User: A tryptophan in a loop stands out at this site on a flowering-plant peptidyl-prolyl cis-trans isomerase.

The target is: MSSAAAAGAGAGEETVRASHILIKHEGSRRKSSWKDPEGRVISATTRADAAARLGGLRDQILAGGASFADIAAQHSDCSSARRGGDLGTFGRRQMQKPFEDATYALKVGEISDIIDTESGVHIILRTA

The starting antibody Fv is: VH: EVQLVESGGGLVQPGGSLRLSCAASGFTSSYYWTHWVRQAPGKGLEWVGWISTTTSRTDYADSVKGRFTISADTSKNTAYLQMNSLRAEDTAVYYCARFDGLVMYWGQGTLVTVSS VL: DIQMTQSPSSLSASVGDRVTITCRASQDIYNFLAWYQQKPGKAPKLLIYSASSLASGVPSRFSGSGSGTDFTLTISSLQPEDFATYYCQQDEDVRLTFGQGTKVEIK

Modelled complex:
């Protein structure tokens, strides 16, 4: 690879845009959110329960019964909920590694399987 | 064009009340949140609170909790900041701010002066 | 709440200088950082969002970098209209917090 690494030659070539929905659980690094400021529900939620709930939301979106943005605004434990889950454009080394890897593996328009990070469980919609 | 316009500022005595309005236009999404942010003379920016139009939830900075209330009238595309039990330290320019996508848009501000 | 610490609190510079302002978050905020410019009597004006994305209409001499906890705003060649106060702001948490500001003054 070149001195700038070929992957870093153009910022646009190495960047993605994505939205996500995060469901926190008892294993999450921070067990609170705008929906659950005291963390009572989050702390009582297993990873398996969080994943099952998120799977149900994913099914609703894929079936065309709800938009990704609306589900994010209502259900995501991430502050991006106020933006319909939109995280904007990011490059490598800007997000948690499992999240980054999953996003870069998606085609534009594709929604990921459930992804685990320190923050909780996610589904990711790649938008660019 | 996206626009936010605050109104309702003025001079009020300590212990008094005042209601600010934030009229929004040009925003296309139903999931927008409205934030209130204030700036005391010569000081930095301080977040005051938010309202979620999707869930009707609110949250407040500790400095104003119990005294200030944020509400919204979605039919008028307007958010409100009700300020009660005003104190001299509440003197500030009050801005409303709202995301459209990743960009936060701000109004021009309305001055609230709390003085005897 | 997430504490945002800017450095320096003020600086003096000449037209044409390269100016660097830093912002440190008390915890990981990923790329959820914005930079604002504010002139006396005016509302804050967005310069940079998502740590490095230039807002519409903002001159290319402004740039942002960083992720995680350490962020930088750079003005590559300071212009007369750039003398102002600059604020960073995190939006990783819905409870927004701002740096204390950096005043850029004429030397």
């Amino acid at each position: 690879m070149s001195s700038a690494a070929a992957a870093g030659a153009g910022a646009g070539e190495e960047t993605v845009r994505a939205s996500h929905i995060l469901i926190k659980h008892e294993g999450s690094r921070r067990k609170s959110s705008w929906k659950d400021p005291e963390g009572r529900v989050i702390s009582a939620t297993t990873r398996a329960d969080a994943a099952a709930r998120l799977g149900g939301l994913r099914d609703q979106i894929l079936a065309g019964g709800a938009s990704f943005a609306d589900i994010a605004a209502q259900h995501s434990d991430c502050s991006s909920a106020r933006r319909g889950g939109d995280l904007g454009t990011f490059g490598r080394r800007q997000m948690q590694k499992p999240f980054e890897d999953a996003t870069y593996a998606l085609k534009v328009g594709e929604i990921s399987d459930i992804i685990d990070t320190e923050s909780g469980v996610h589904i990711i919609l790649r938008t660019a | 064009e996206v626009q936010l316009v605050e109104s309702g500022g003025g001079l009020v005595q300590p212990g008094g009340s005042l209601r600010l309005s934030c009229a929004a236009s040009g925003f296309t999404s139903s999931y927008y949140w409205t934030h209130w942010v204030r700036q005391a003379p010569g000081k930095g920016l301080e977040w005051v609170g938010w309202i979620s139009t999707t869930t009707s939830r609110t949250d407040y900075a500790d400095s104003v909790k119990g005294r200030f209330t944020i509400s919204a009238d979605t039919s008028k595309n307007t958010a409100y900041l009700q300020m009660n039990s005003l104190r001299a330290e509440d003197t500030a320019v009050y801005y409303c701010a709202r995301f459209d996508g990743l960009v936060m848009y701000w109004g021009q501000g309305t001055l609230v002066t709390v003085s005897s | 709440d997430i504490q945002m610490t800017q450095s320096p609190s003020s600086l003096s510079a000449s037209v044409g200088d390269r100016v660097t302002i830093t912002c440190r978050a008390s915890q990981d905020i990923y790329n959820f950082l914005a930079w604002y410019q504010q002139k006396p009597g005016k509302a804050p004006k967005l310069l940079i969002y998502s740590a490095s994305s230039l807002a519409s209409g903002v001159p290319s001499r402004f740039s942002g970098s960083g992720s995680g906890t350490d962020f930088t705003l750079t003005i590559s060649s300071l212009q007369p209209e750039d003398f102002a106060t600059y604020y960073c702001q995190q939006d990783e948490d819905v409870r927004l917090t701002f740096g204390q500001g950096t005043k850029v003054e004429i030397k």

Reply: The structures and outcomes here are all computed, with no binding measured. HC and LC mark the binder's heavy and light chains, each numbered sequentially.

User: HC Thr55 rests on target Trp34, LC Tyr30 grazes target Arg29 and Gln94, and LC Phe32 meets target Leu87. With HC T55Q, LC Y30G and LC F32W, would binding suffer?

Reply: Yes, predicted binding suffers greatly. The antibody cannot be placed reliably, so contacts offer no explanation, and no single mutation can be blamed.

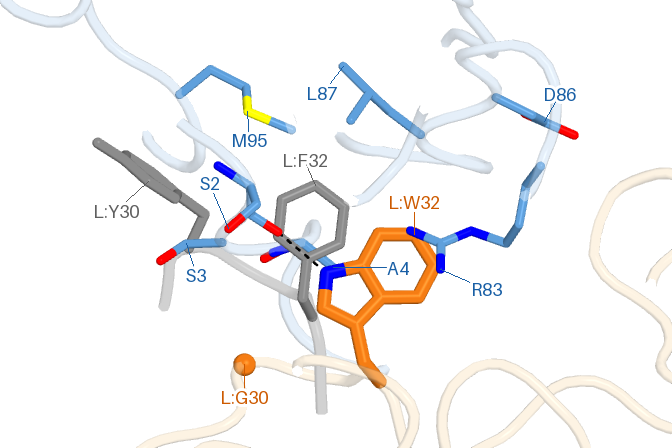
LC F32W and Y30G near target Arg83, Asp86 and Leu87, with old side chains gray, new ones orange and target residues blue. The close-ups each come from a single predicted structure, whose polar contacts are dashed; the text goes by what most predictions agree on, which may be fewer bonds.

User: HC Gly101 only brushes target Arg83. How should HC G101S rank against the parent sequence?

Reply: Above it in predicted binding, so it is carried forward. The serine hydrogen-bonds to target Arg17 and Asp86, although LC Asp91 loses its salt bridge to target Arg83. The new bonds may help, or replacing flexible glycine may steady CDR-H3.

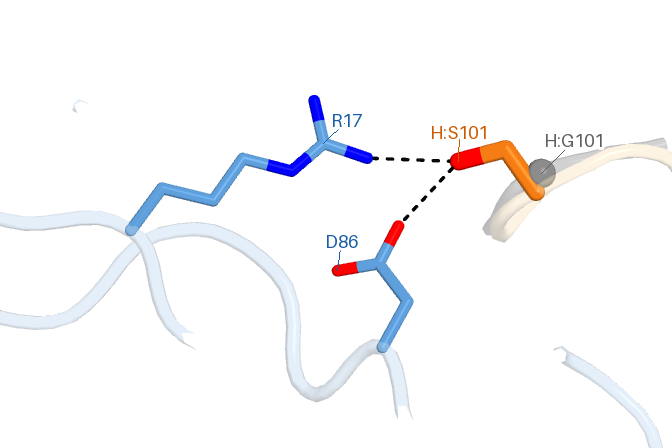
HC G101S with target Arg17 and Asp86.

User: LC Val94, in CDR-L3, touches target Trp34 and Ser79. How does LC V94F stack up?

Reply: Ahead in modelled binding, and it joins the parent sequence. Phenylalanine lies against target Ser33 and Trp34, and its backbone hydrogen-bonds to target Arg82. LC Asp91 switches its salt bridge from target Arg82 to Arg83. The broader ring probably covers the tryptophan's loop better.

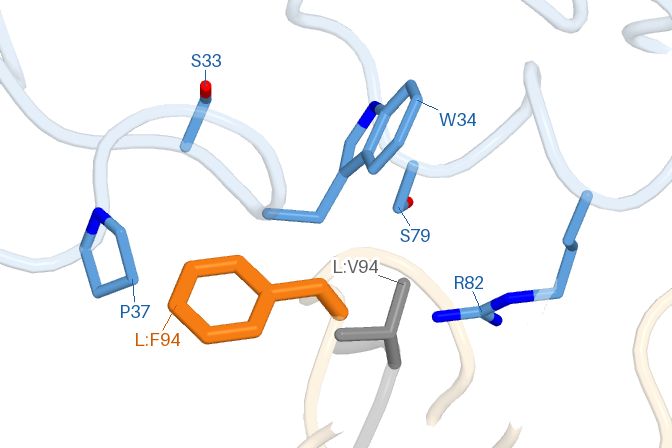
LC V94F with target Ser33, Trp34 and Arg82.

User: HC Phe99, in CDR-H3, lies against target Arg82 and Arg83. Is binding preserved, improved or reduced following HC F99E?

Reply: Reduced, in the prediction. Glutamate forms salt bridges with both arginines, but the backbones of LC Asp91 and Asp93 lose their hydrogen bonds to target Arg82. Pairing charges apparently fails to make up for the ring's fit and those bonds.

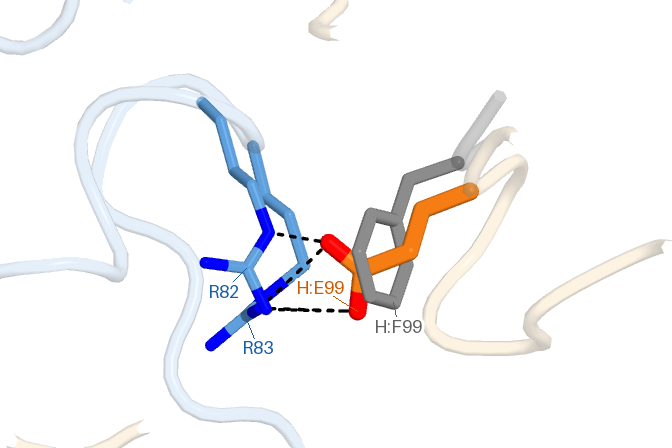
HC F99E with target Arg82 and Arg83.

User: HC Trp33 contacts target Trp34 and Arg82, and HC His35 grazes that arginine. LC Glu92 pairs with target Arg30 and bonds through its backbone to target Ser79. Are HC W33F, HC H35Q and LC E92W together likely to gain or lose affinity?

Reply: They are predicted to lose a great deal. Those contacts persist except for the salt bridge to target Arg30, while HC Tyr32 replaces HC Tyr31 against target Ala69. Both the lost charge pair and a shifted CDR-H1 could contribute.

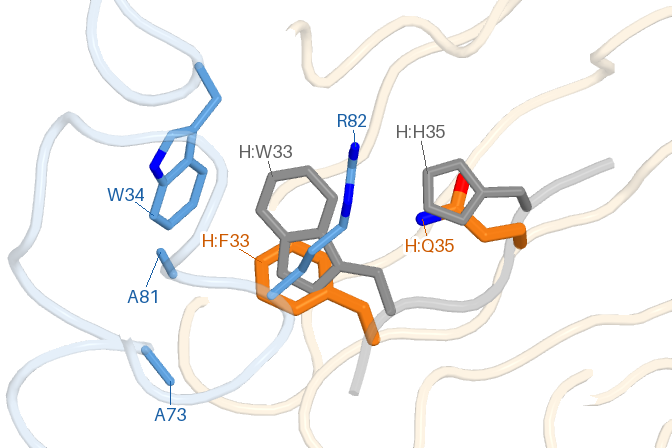
HC W33F and H35Q with target Trp34 and Arg82.

User: HC Ser101 now hydrogen-bonds to target Arg17. If it reverts through HC S101G, would binding suffer?

Reply: Yes, predicted binding falls sharply. Glycine merely skims target Arg83, and LC Asp91 and Asp93 lose their backbone bonds to target Arg82. Such distant losses suggest that a looser CDR-H3 unsettles the wider interface.

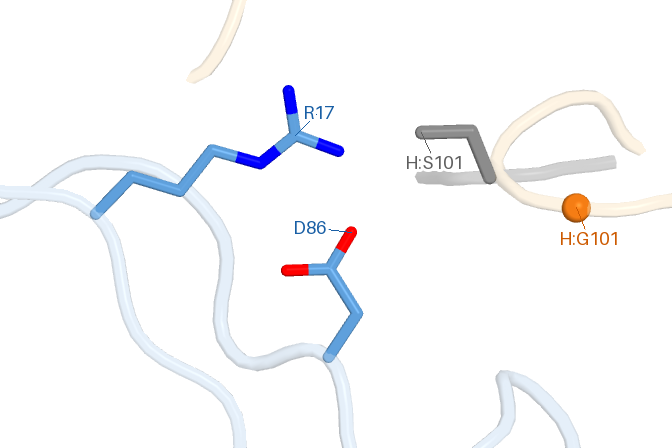
HC S101G with target Arg17 and Asp86.

User: HC Arg57 touches target Trp34 and Lys35, HC Phe99 meets target Arg82 and Arg83, and LC Phe94 covers target Ser33 and Trp34. Where does a variant with HC R57N, HC F99Y and LC F94L rank?

Reply: Below the parent sequence in computed binding. Asparagine loses target Lys35, tyrosine adds a hydrogen bond to target Arg82, and leucine keeps target Trp34 but gives up Ser33 and the backbone bond to Arg82. Thinner coverage of the tryptophan's loop may matter, though the mutations cannot be separated.

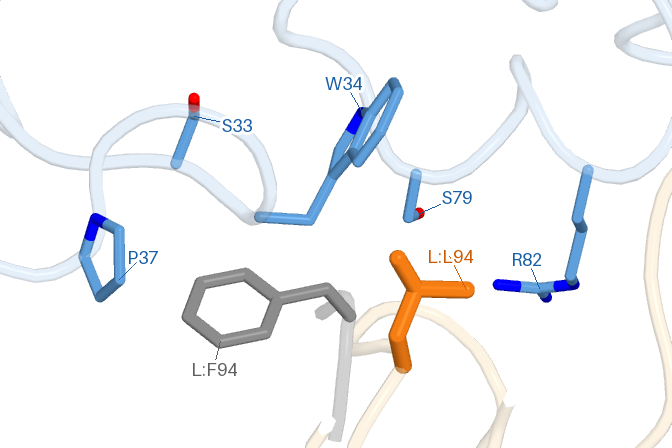
LC F94L with target Ser33, Trp34, Ser79 and Arg82.

User: HC Trp33 sits against target Trp34 and Arg82. How does HC W33F alone compare?

Reply: Far behind in predicted binding. Phenylalanine reaches both residues, but HC Tyr31 again leaves target Ala69, Ala73 and Arg83 as HC Tyr32 moves in. The larger indole probably fills this space better, and its loss could suffice to explain the earlier variant containing W33F.

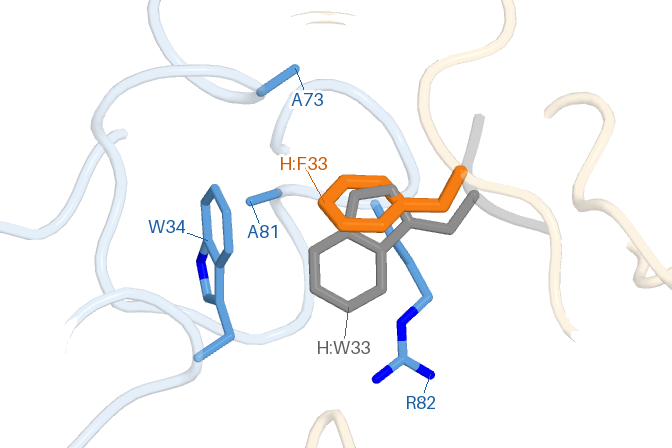
HC W33F with target Trp34 and Arg82.

User: Back at HC Phe99, against target Arg82 and Arg83, does HC F99M preserve, improve or reduce binding?

Reply: It reduces modelled binding. Methionine retains only target Arg83, which HC Leu102 stops touching. A flexible hydrophobic chain seems a poor substitute for a flat ring beside these arginines.

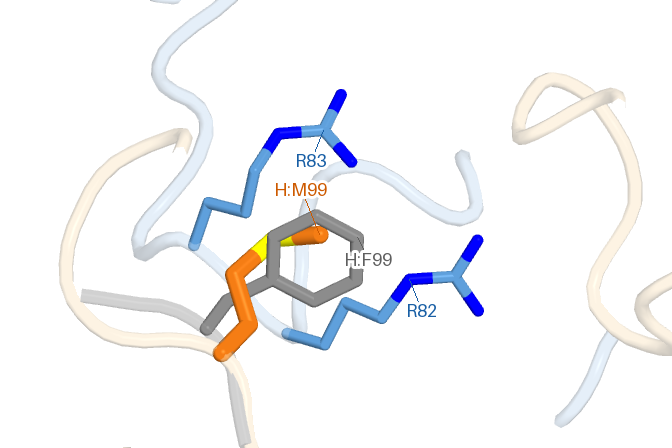
HC F99M with target Arg82 and Arg83.

User: LC Arg95, in CDR-L3, has no consistent target contact. Is LC R95T likely to gain or lose affinity?

Reply: A large loss is predicted. Threonine makes no consistent contact either, and new bonds appear elsewhere, including one from LC Asp28 to target Arg29. The contacts do not explain the loss; the arginine may support the binder's own loops.

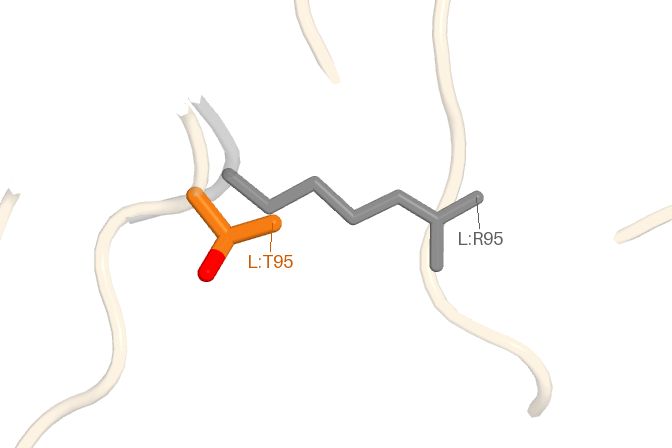
LC R95T, with no target residue near enough to draw.

User: LC Ser52, in CDR-L2, also lacks a lasting target contact. Would binding suffer with LC S52M?

Reply: No, it is expected to hold about steady. Methionine finds no stable partner, presumably because it lies outside the interface. The parent sequence keeps serine.

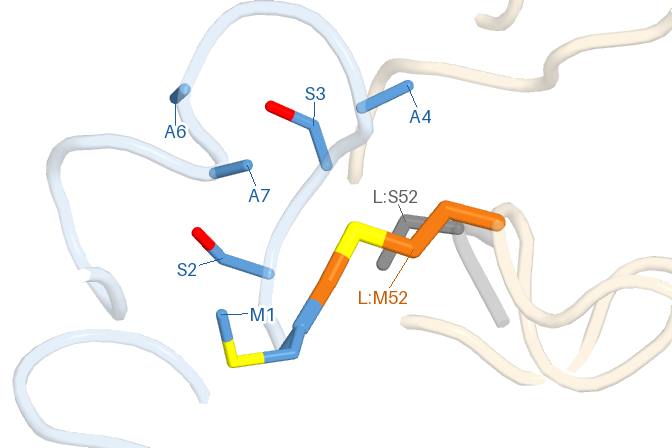
LC S52M with the target's N-terminal residues, including Met1 and Ser2.

User: HC Leu102 touches target Arg83 and Gly88, LC Ser52 has no regular partner, and the LC Asp93 backbone bonds to target Arg82. How do HC L102Y, LC S52L and LC D93Q rank together?

Reply: Far below the parent sequence in predicted binding. Tyrosine lies against target Arg17 instead, and HC Ser101 loses its bond there. LC Leu52 scarcely reaches the target, while glutamine keeps the backbone bond. Tyrosine may be too bulky, but its effect is not isolated.

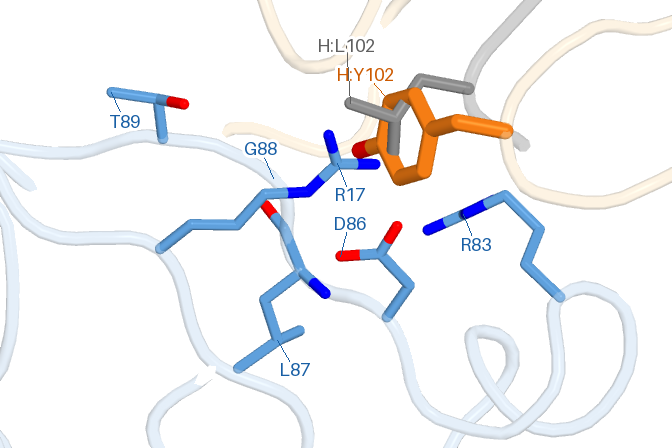
HC L102Y with target Arg17, Arg83 and Gly88.

User: Given the hydrogen bond from HC Ser101 to target Arg17, how does HC S101T stack up?

Reply: Roughly level in computed binding, so serine stays. Threonine only grazes target Arg17 and Arg83. That suggests the hydrogen bond matters less than having something other than glycine here.

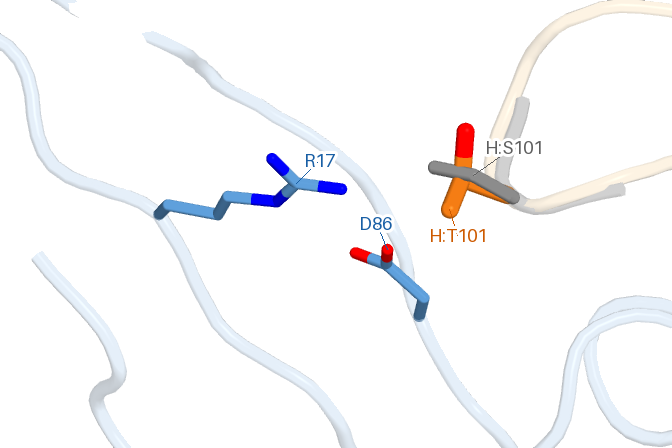
HC S101T with target Arg17 and Asp86.

User: HC Trp33 and LC Phe94 both engage target Trp34 and Arg82, while HC Leu102 meets target Arg83 and Gly88. What happens to binding following HC W33F, HC L102E and LC F94E?

Reply: It is greatly reduced in the prediction, and no dependable bound arrangement emerges. W33F is costly alone, and putting charges at two hydrophobic contacts may add to that.

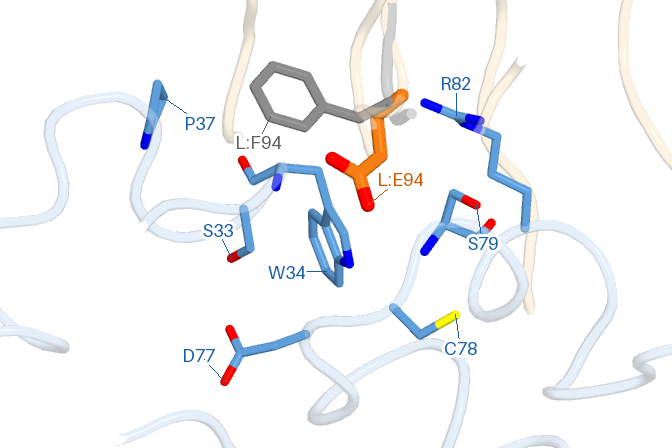
LC F94E with target Ser33, Trp34 and Arg82.

User: HC Arg57, in CDR-H2, lies along target Trp34 and Lys35, bonding to the latter's backbone. HC Ser101 bonds to target Arg17, and LC Phe32 touches target Leu87. Would HC R57I, HC S101R and LC F32R gain or lose affinity?

Reply: A gain is predicted, and all three enter the parent sequence. Isoleucine keeps contact with target Trp34 and Lys35 without the hydrogen bond. Target Arg82 gains a bond from HC His35 and loses one from the LC Asp91 backbone. HC Arg101 sits near target Arg17, and LC Arg32 near target Arg83, like-charge pairings that do not explain a gain. Isoleucine may suit the tryptophan's nonpolar surface, but no mutation can be credited alone.

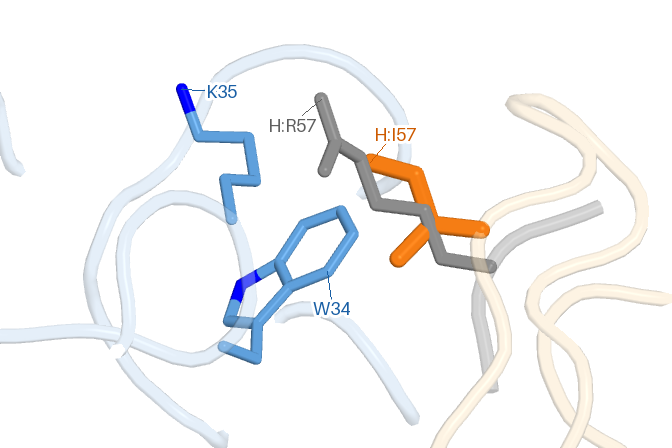
HC R57I with target Trp34 and Lys35.

User: HC Tyr32, in CDR-H1, now lies across target Ala69, Asp70, Ala73, Arg83 and Gly84, hydrogen-bonding to Asp70. Would binding suffer with HC Y32R?

Reply: Yes, predicted binding suffers badly. Arginine leaves that patch and only skims target Arg82, which loses its bond to HC His35. The small alanine side chains probably offer a surface better suited to a ring, and the target's arginines may repel the added charge.

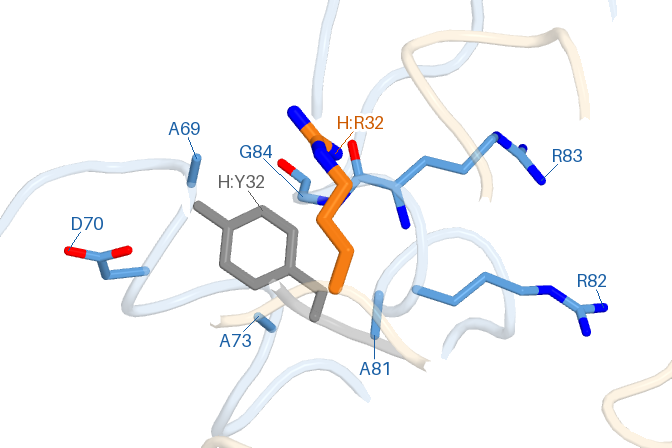
HC Y32R with target Ala69, Asp70, Ala73 and Arg82.

User: Which design comes out best overall?

Reply: The one carrying HC R57I, HC G101R, LC F32R and LC V94F relative to the start. Its predicted binding is far better than the starting design's, and its interface is modelled with confidence.

Its sequence is: VH: EVQLVESGGGLVQPGGSLRLSCAASGFTSSYYWTHWVRQAPGKGLEWVGWISTTTSITDYADSVKGRFTISADTSKNTAYLQMNSLRAEDTAVYYCARFDRLVMYWGQGTLVTVSS VL: DIQMTQSPSSLSASVGDRVTITCRASQDIYNRLAWYQQKPGKAPKLLIYSASSLASGVPSRFSGSGSGTDFTLTISSLQPEDFATYYCQQDEDFRLTFGQGTKVEIK

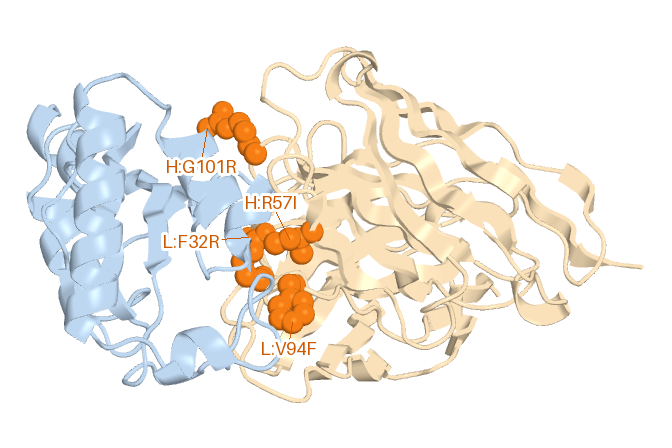
The final complex, with the target pale blue, the binder pale orange and side chains that differ from the start as orange spheres.

User: What does this target want from a binder?

Reply: The predictions favor aromatic side chains around target Trp34, Arg82 and Arg83: HC Trp33, HC Phe99 and LC Phe94, with HC Tyr32 on the helix bearing target Ala69 and Asp70. CDR-L3 backbone bonds to target Ser79 and Arg82 accompany them. Aliphatic HC Ile57 and Leu102 also appear suitable, though that evidence comes only from combined mutations. HC position 101 accepts serine, threonine or, in combination, arginine.

They disfavor glycine there, a smaller ring at HC 33, glutamate or methionine at HC 99, arginine at HC 32, and threonine in place of LC Arg95 despite its lack of steady contacts. Although the site is rich in arginine, they favor keeping well-fitted rings over trading them for complementary charges.